# An antibody Fv against silkworm TDRD12

The surface that this antibody Fv covered on the putative ATP-dependent RNA helicase TDRD12 of Bombyx mori was made of several strands and their adjoining loops. The heavy chain (HC) reached across loops and strands, while the light chain (LC) lay along the end of one strand and the loop that followed it.

Target sequence: LSKPKICWSQNKNTVKLKILIAGIEDYKLKIEDRAVAFSANHCDVEYGFKLELYGVVDVNKSRHSNKGQYVLVTMTKLMCRNWLALT

Starting design: VH: QVQLVQSGAEVKKPGASVKVSCKAFGYTFTGHWMHWVRQAPGQGLEWVGWINPNEGYTKYAQKFQGRVTMTRDTSISTAYMELSRLRSDDTAVYYCARWEEDWSFGAFDVWGQGTMVTVSS VL: DIQMTQSPSSVSASVGDRVTIACRASQDIYSALNWYQQRPGKAPQLLIYASSSLQSGVPSRFSGSGSGTDFTLTINSLQPEDFATYYCQQYDYMPYTFGGGTKLEIK

Predicted structure:
């Protein structure tokens, strides 16, 4: 499995993750309270990863969307404080 | 200073092809994605597709799939859109537009001046 | 695809008037909405991004509001240069889509 490039950003309430695969048509993404999992088959390459998150997120207030240039994952933190790292 | 300059107007017959160029000035060409948007006379804006200038990867709106090809030449900071098998309803102004984004937003912040393509028999 | 519906399709107004243009998305797009101004014979220009943020150089008489599915563009104290066509555009999910436009005419 190829691991796509990712980058992330945060504020007190939110963690955002960019999964840097452009032009993706289909992907699977699962947000759990302490993990996020991604998989996709794109241009005959299988991509995938699972991240164990630094903190806990509210799954029901978290989402993802295809932005064309990347997949954006927006996760709402359960505790409103800065994380020291993504994982 | 940031500017997109497009090639001149074209008149074509049905069945022909047209290739429009878009040259970028004042920024790192490979640092932004380039989109193409068209506008038929008196009509609204219609997305055609995008190209990643760094890698050359493209995506097209379904209605243009198989008829449009987007390319670029990074050595001269220029994007191209070629539309084949032209029909009269392809008559439109074709714009290139730079997609600017960060974590909080995305927008077409710079547009080319437009290229009128007229398809008539 | 996310459909964007603008209303009205046209409006006649006088210099000094307050004008409001509506844009509705077919699904929740949060705040992922832009407004563009297109003067006759010119390319579109970015006016407002992220629903309510003014692009650099845009006069403060322009404002945007809304979230979810319903958005508005407001022009306070209309000026002669504001007579143009206005387009909303969503960027929440590809393909990015535009509203049909609202033509603002001088009366």
């Amino acid at each position: 499995l190829s691991k796509p490039k990712i980058c992330w950003s945060q504020n007190k309430n939110t963690v955002k993750l960019k999964i840097l695969i452009a032009g993706i048509e289909d992907y699977k993404l699962k947000i759990e309270d302490r993990a996020v999992a991604f998989s996709a088959n794109h241009c005959d390459v299988e991509y995938g990863f699972k991240l164990e998150l630094y903190g806990v997120v509210d799954v029901n207030k978290s989402r993802h969307s295809n932005k064309g240039q990347y997949v954006l994952v927006t996760m709402t933190k359960l505790m409103c404080r800065n994380w020291l790292a993504l994982t | 200073q940031v500017q997109l300059v497009q090639s001149g107007a074209e008149v074509k017959k049905p069945g022909a092809s047209v290739k429009v160029s878009c040259k970028a000035f004042g920024y790192t060409f490979t640092g932004h994605w380039m989109h193409w948007v068209r506008q038929a006379p008196g009509q609204g804006l219609e997305w055609v597709g995008w190209i990643n200038p760094n890698e050359g990867y493209t995506k097209y709106a379904q209605k243009f799939q198989g008829r449009v090809t987007m390319t670029r030449d990074t050595s001269i900071s220029t994007a191209y859109m070629e539309l084949s098998r032209l029909r009269s309803d392809d008559t439109a102004v074709y714009y290139c537009a730079r997609w600017e984004e960060d974590w909080s937003f995305g927008a077409f912040d710079v547009w080319g001046q437009g290229t009128m393509v007229t398809v008539s028999s | 695809d996310i459909q964007m519906t603008q209303s009205p399709s046209s409006v006649s107004a006088s210099v000094g008037d307050r004008v409001t243009i509506a844009c509705r998305a077919s699904q929740d797009i949060y705040s992922a909405l832009n407004w563009y101004q297109q003067r006759p014979g010119k390319a579109p220009q970015l006016l407002i991004y992220a629903s309510s943020s003014l692009q650099s150089g845009v006069p403060s008489r322009f404002s945007g509001s809304g979230s979810g599915t319903d958005f508005t563009l407001t022009i306070n104290s209309l000026q002669p240069e504001d007579f143009a066509t206005y387009y909303c555009q969503q960027y929440d999910y590809m393909p990015y889509t535009f509203g049909g436009g609202t033509k603002l005419e001088i009366k």

Residues are numbered sequentially along each chain, not by an antibody scheme. All structures and effects on binding came from computational prediction, and none was measured.

At the start, HC Trp103 lay across target Cys7 to Ser9, Lys16 to Lys18, and Leu72. HC Trp33, Trp50 and Tyr57 together covered target Ala22, Gly23, Gly68 and Gln69, while HC Lys59 paired with target Glu25. The third LC loop ran along target Arg63 to Gly68. Each mutant carried one change and was compared with the parent sequence, meaning the best design up to that point.

## 1. LC A32K

LC Ala32, in CDR-L1, had no consistent contact with the target and was replaced by the long, positively charged lysine. The mutant ranked far worse than the parent sequence.

No reliable pose emerged, so the reason could only be inferred. Target Arg63 and Lys67 lay nearby and may have repelled another positive charge.

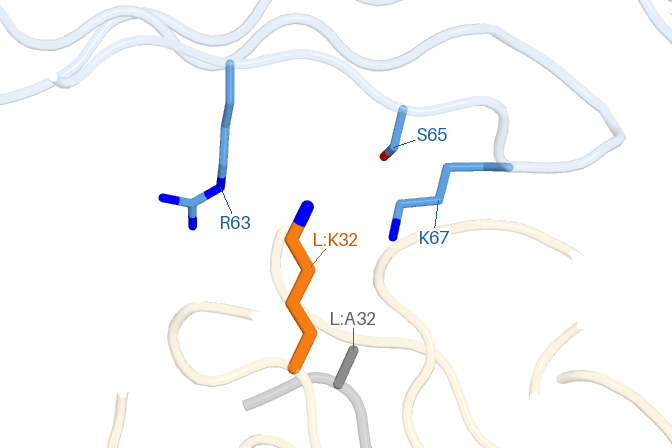
LC A32K is shown with target Arg63, Ser65 and Lys67, with the old side chain in gray, the new one in orange and target residues in blue. The close-ups each come from a single predicted structure, whose polar contacts are dashed; a bond that most other predictions lack is treated as absent in the text.

## 2. LC A32F

The same alanine, which had no steady target partner, was next changed to phenylalanine, an uncharged aromatic residue. Predicted affinity fell sharply, and alanine stayed.

The placement of the complex was again uncertain. One possibility was that a wholly nonpolar ring fitted poorly among the charged groups around this position.

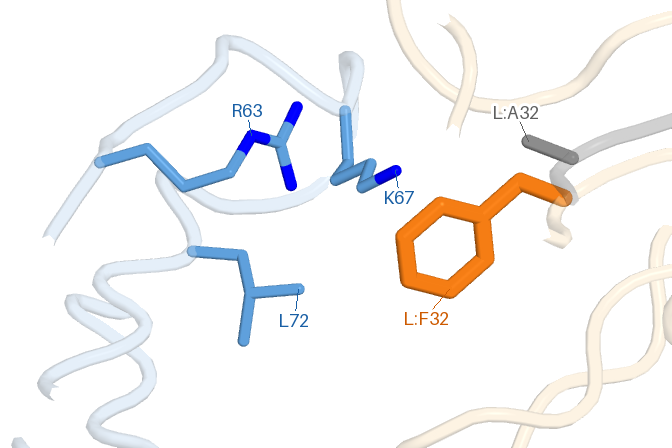
LC A32F is shown with target Arg63, Lys67 and Leu72.

## 3. HC E101N

HC Glu101, in CDR-H3, hydrogen-bonded to target Tyr70 and rested against it. Asparagine shortened the side chain and removed its charge. This mutant came out behind in the prediction and was set aside.

Its contacts could not be assigned with confidence. The loss of negative charge near target Lys18 may have mattered, as may the loss of a strong hydrogen-bond acceptor for target Tyr70.

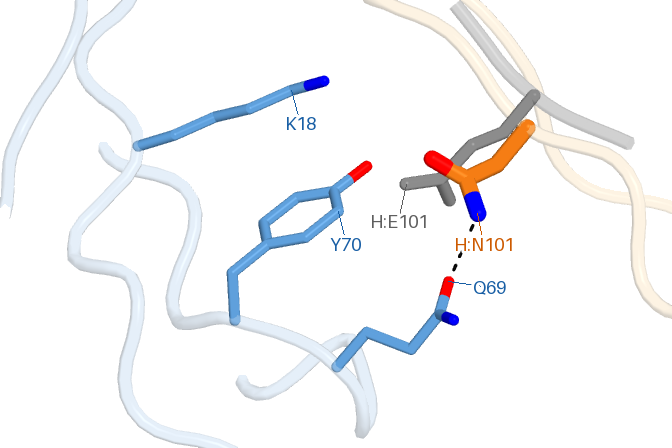
HC E101N is shown with target Lys18, Gln69 and Tyr70.

## 4. LC A32Y

LC Ala32, still without a regular target contact, was changed to tyrosine, an aromatic residue with a hydroxyl group. The mutant ranked better and became the parent sequence.

LC Tyr32 packed against target Lys67. Elsewhere, HC Trp103 traded its backbone hydrogen bond to target Lys16 for bonds to target Lys18 and Tyr70, and lost touch with target Leu72. HC Ser104 gained a hydrogen bond to target Lys16.

An aromatic ring can lie favorably along a lysine side chain, but phenylalanine had offered a ring too. The hydroxyl presumably made the difference by suiting the polar surroundings, although no hydrogen bond from it to the target was seen.

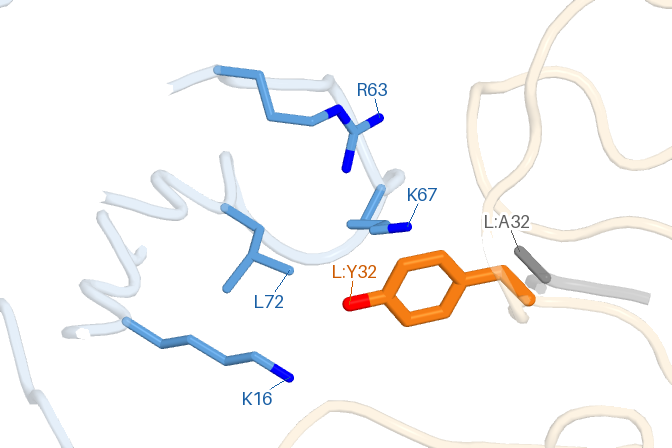
LC A32Y is shown with target Lys16, Arg63, Lys67 and Leu72.

## 5. HC W99S

HC Trp99, in CDR-H3, only grazed target Gln69. When the much smaller serine took its place, predicted affinity fell steeply, so tryptophan was kept.

The prediction did not settle on a dependable complex. So faint a contact could hardly explain the loss, and the tryptophan more likely supported the shape of CDR-H3 or its packing within the Fv. A residue can matter to an interface while hardly appearing in it.

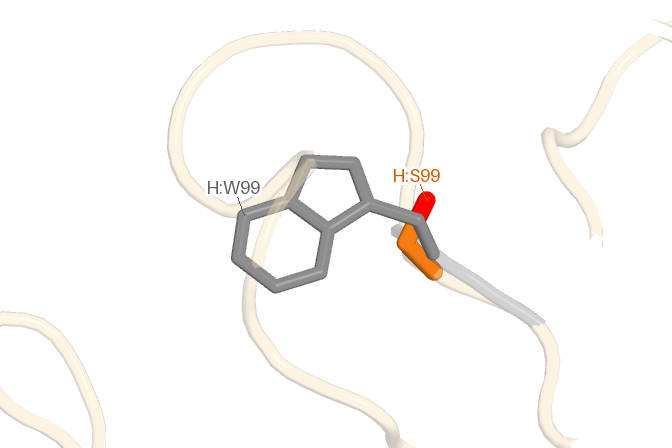
HC W99S is shown with the old binder laid onto the new pose and no target residue near enough to draw.

## 6. HC S104N

HC Ser104, in CDR-H3, hydrogen-bonded to target Lys16 and was exchanged for asparagine, which is larger but also neutral and polar. The mutant ranked worse, and serine remained.

HC Asn104 still bonded to target Lys16. Its neighbor HC Trp103, however, lost the backbone hydrogen bonds to target Lys18 and Tyr70 while regaining contact with target Leu72. Asparagine may have shifted the loop without offering a stronger interaction in return.

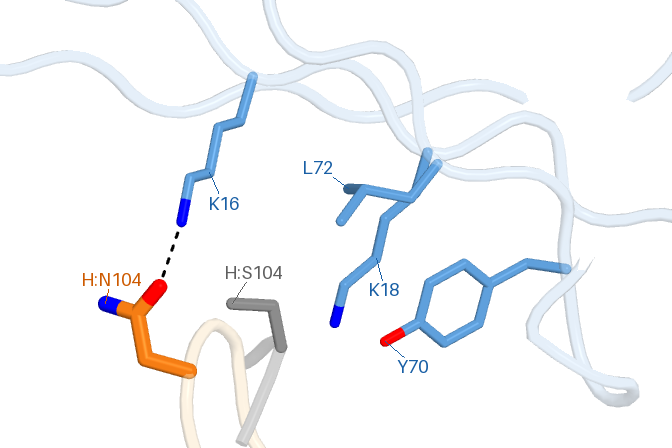
HC S104N is shown with target Lys16, Lys18, Tyr70 and Leu72.

## 7. HC E101M

In the current parent sequence, HC Glu101 hydrogen-bonded to both target Gln69 and Tyr70 and lay against the latter. It was changed to the flexible, nonpolar methionine. The mutant came out far behind in the prediction and was dropped.

There was no trustworthy pose to inspect. Methionine can pack against a ring but cannot reproduce the hydrogen bonds or charge of a carboxylate, which suggested that packing alone was insufficient here.

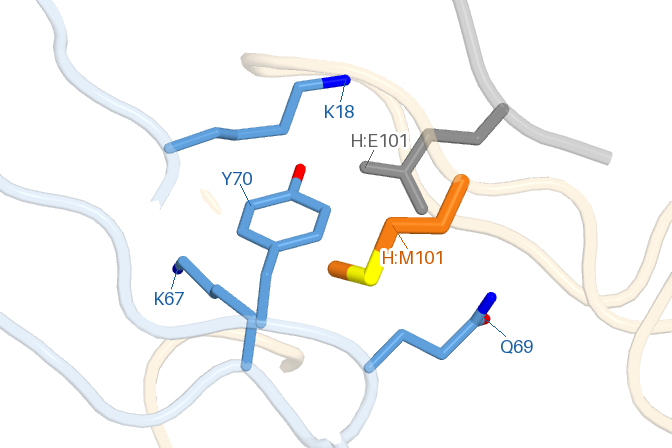
HC E101M is shown with target Lys18, Lys67, Gln69 and Tyr70.

## 8. HC E101Q

Glutamine was then tried in place of HC Glu101, the partner of target Gln69 and Tyr70, keeping its shape but replacing the acid with an amide. The mutant ranked far worse, leaving glutamate in place.

This complex also could not be placed reliably. Since all three neutral replacements had lost ground, including one of nearly identical shape, the carboxylate itself appeared to be important. The contacts did not explain why asparagine had cost less.

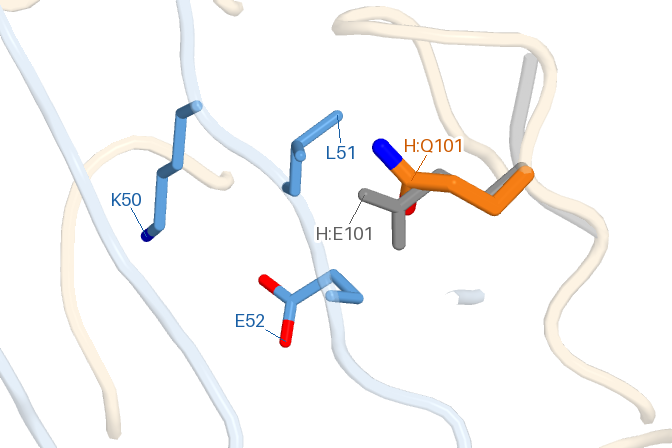
HC E101Q is shown with target Lys50, Leu51 and Glu52, with the old binder laid onto the new pose.

## 9. HC S104D

HC Ser104, with its hydrogen bond to target Lys16, was changed to the short, acidic aspartate. Predicted affinity rose, and the change was carried forward alongside LC A32Y.

HC Asp104 formed a salt bridge with target Lys16, and the other contacts held. Aspartate and asparagine are close in size, so their opposite outcomes pointed to charge pairing as the likely benefit.

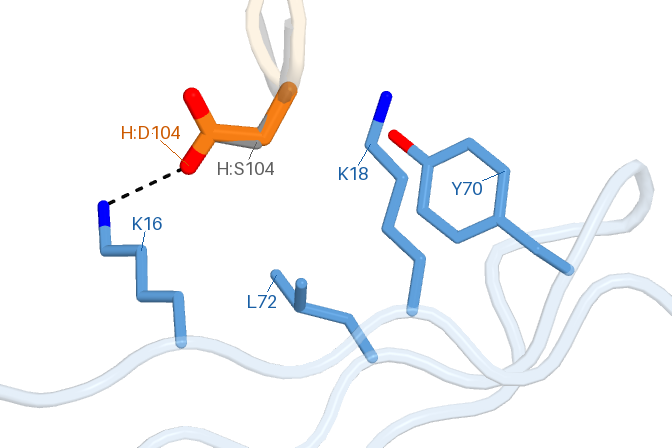
HC S104D is shown with target Lys16, Lys18, Tyr70 and Leu72.

## 10. LC D92Q

LC Asp92, in CDR-L3, made salt bridges with target Arg63 and Lys67 and backbone hydrogen bonds to target Ser65 and Lys67. With the longer, neutral glutamine there, the mutant ranked worse and was not kept.

LC Gln92 hydrogen-bonded to target Ser65 and Lys67, but both salt bridges were gone. Target Asn66 also lost its packing with LC Tyr93 and its main-chain bond with LC Met94. New packing of HC Asp104 against target Lys16 and Leu72 evidently did not compensate. The short acid at LC position 92 probably both matched the basic patch and held the loop close.

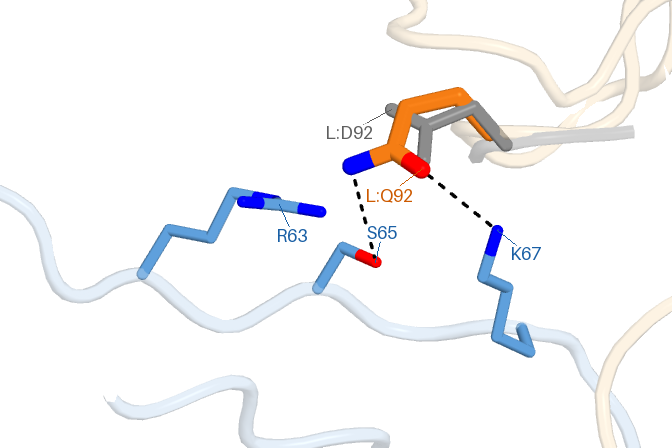
LC D92Q is shown with target Arg63, Ser65 and Lys67.

## 11. LC M94F

LC Met94, in CDR-L3, shared a main-chain hydrogen bond with target Asn66 and lay against target Lys67 and Gly68. It was replaced by phenylalanine. This mutant came out ahead in the prediction and took over as the parent sequence.

LC Phe94 kept the main-chain bond and the contact with target Gly68, though not that with target Lys67. HC Tyr57 picked up contacts with target Ala22 and Gly23, while HC Trp33 and Glu101 lost hydrogen bonds to target Gln69. Glycine leaves the backbone exposed, and a flat, rigid ring may have covered it better than methionine did. The shifts elsewhere could also have contributed.

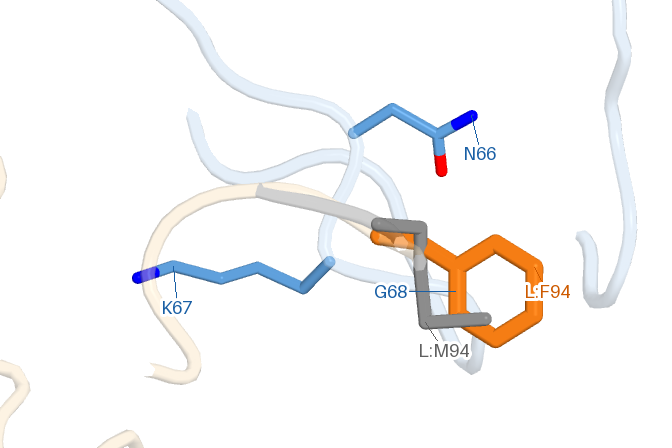
LC M94F is shown with target Asn66, Lys67 and Gly68.

## 12. LC Y30D

LC Tyr30, in CDR-L1, rested against target Arg63 and was changed to aspartate. Predicted affinity was essentially unchanged, so the parent sequence retained tyrosine.

LC Asp30 formed a salt bridge with target Arg63, which also gained a backbone hydrogen bond from LC Asp28. LC Tyr32 reached target Leu72 and LC Asp92 added a bond to target Ser65, but HC Tyr57 lost its contacts with target Ala22 and Gly23. Gains and losses seemed to cancel, showing that a new salt bridge need not improve a ranking.

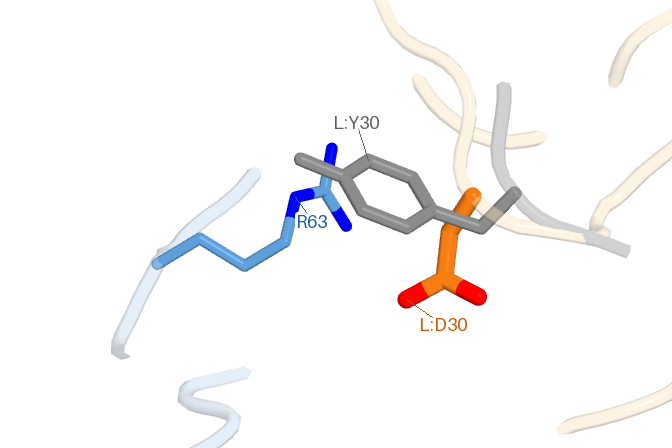
LC Y30D is shown with target Arg63.

## 13. HC D104W

HC Asp104, the salt-bridge partner of target Lys16, was exchanged for the bulky tryptophan. Predicted affinity fell by a large margin, and aspartate stayed.

HC Trp104 spread over target Gln10, Asn11, Thr14 and Lys16. HC Glu101 gained a salt bridge with target Lys18, and HC Trp103 touched target Leu17. The backbone of HC Trp103 switched from target Lys18 and Tyr70 back to target Lys16, and LC Tyr32 left target Lys67. The large ring apparently cost both the charge pair and the favored seating of the loop, outweighing the added contacts.

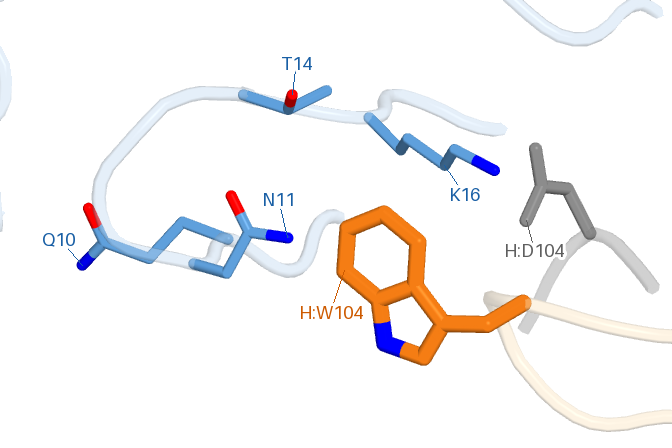
HC D104W is shown with target Gln10, Asn11, Thr14 and Lys16, with the old binder laid onto the new pose.

## 14. LC Y30Q

LC Tyr30, lying against target Arg63, was changed to glutamine. The mutant ranked worse, and the parent sequence stood.

LC Gln30 still touched target Arg63. LC Tyr93 moved from target Asn66 to contact target Ser65 and hydrogen-bond to target Arg63, and HC Lys59 gained contact with target Gly23. Arginine can pair with an aromatic face or with an acid, and glutamine probably fell short because it offered neither.

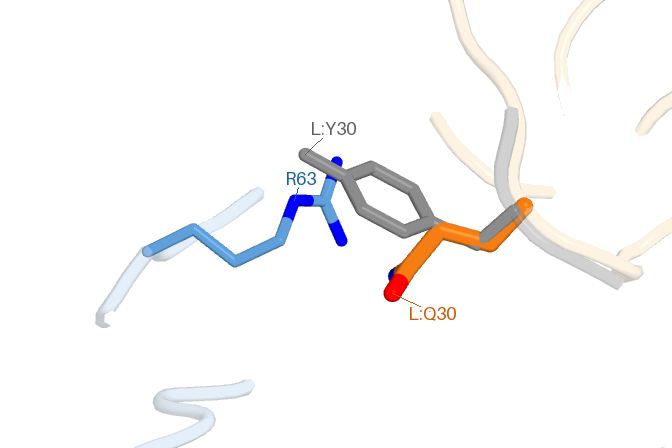
LC Y30Q is shown with target Arg63.

## The final design and what the target favored

The best design was the mutant from section 11, which combined LC A32Y, HC S104D and LC M94F. It ranked far better than the start, and its interface was predicted with confidence.

Final design: VH: QVQLVQSGAEVKKPGASVKVSCKAFGYTFTGHWMHWVRQAPGQGLEWVGWINPNEGYTKYAQKFQGRVTMTRDTSISTAYMELSRLRSDDTAVYYCARWEEDWDFGAFDVWGQGTMVTVSS VL: DIQMTQSPSSVSASVGDRVTIACRASQDIYSYLNWYQQRPGKAPQLLIYASSSLQSGVPSRFSGSGSGTDFTLTINSLQPEDFATYYCQQYDYFPYTFGGGTKLEIK

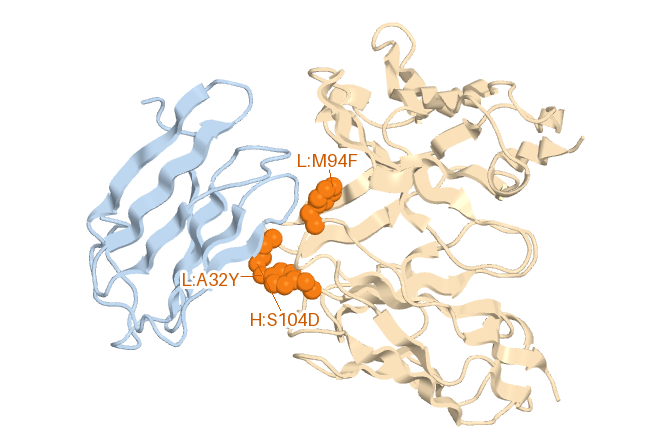
The whole final complex is shown with the target in pale blue, the binder in pale orange and the side chains that differ from the start as orange spheres.

The predictions favored acids at three positions: HC Asp104 against target Lys16, LC Asp92 against target Arg63 and Lys67, and HC Glu101 beside target Tyr70. They also favored tyrosine at LC position 32 along target Lys67, phenylalanine at LC position 94 over target Gly68, and tryptophan at HC position 99, probably as structural support. At LC position 30, tyrosine or aspartate suited target Arg63 about equally. HC Trp103 on the strands, together with HC Trp33, Trp50, Tyr57 and Lys59 on the loops, supplied much of the remaining modelled interface, although none was varied.

The changes to avoid, by these predictions, were neutralizing any of the three acids, shrinking HC Trp99 to serine, and placing tryptophan at HC position 104, lysine or phenylalanine at LC position 32, or glutamine at LC position 30. Overall, they favored a binder that met this lysine- and arginine-bearing surface with well-placed acids and aromatic rings while keeping the backbone hydrogen bonds of CDR-H3 and CDR-L3.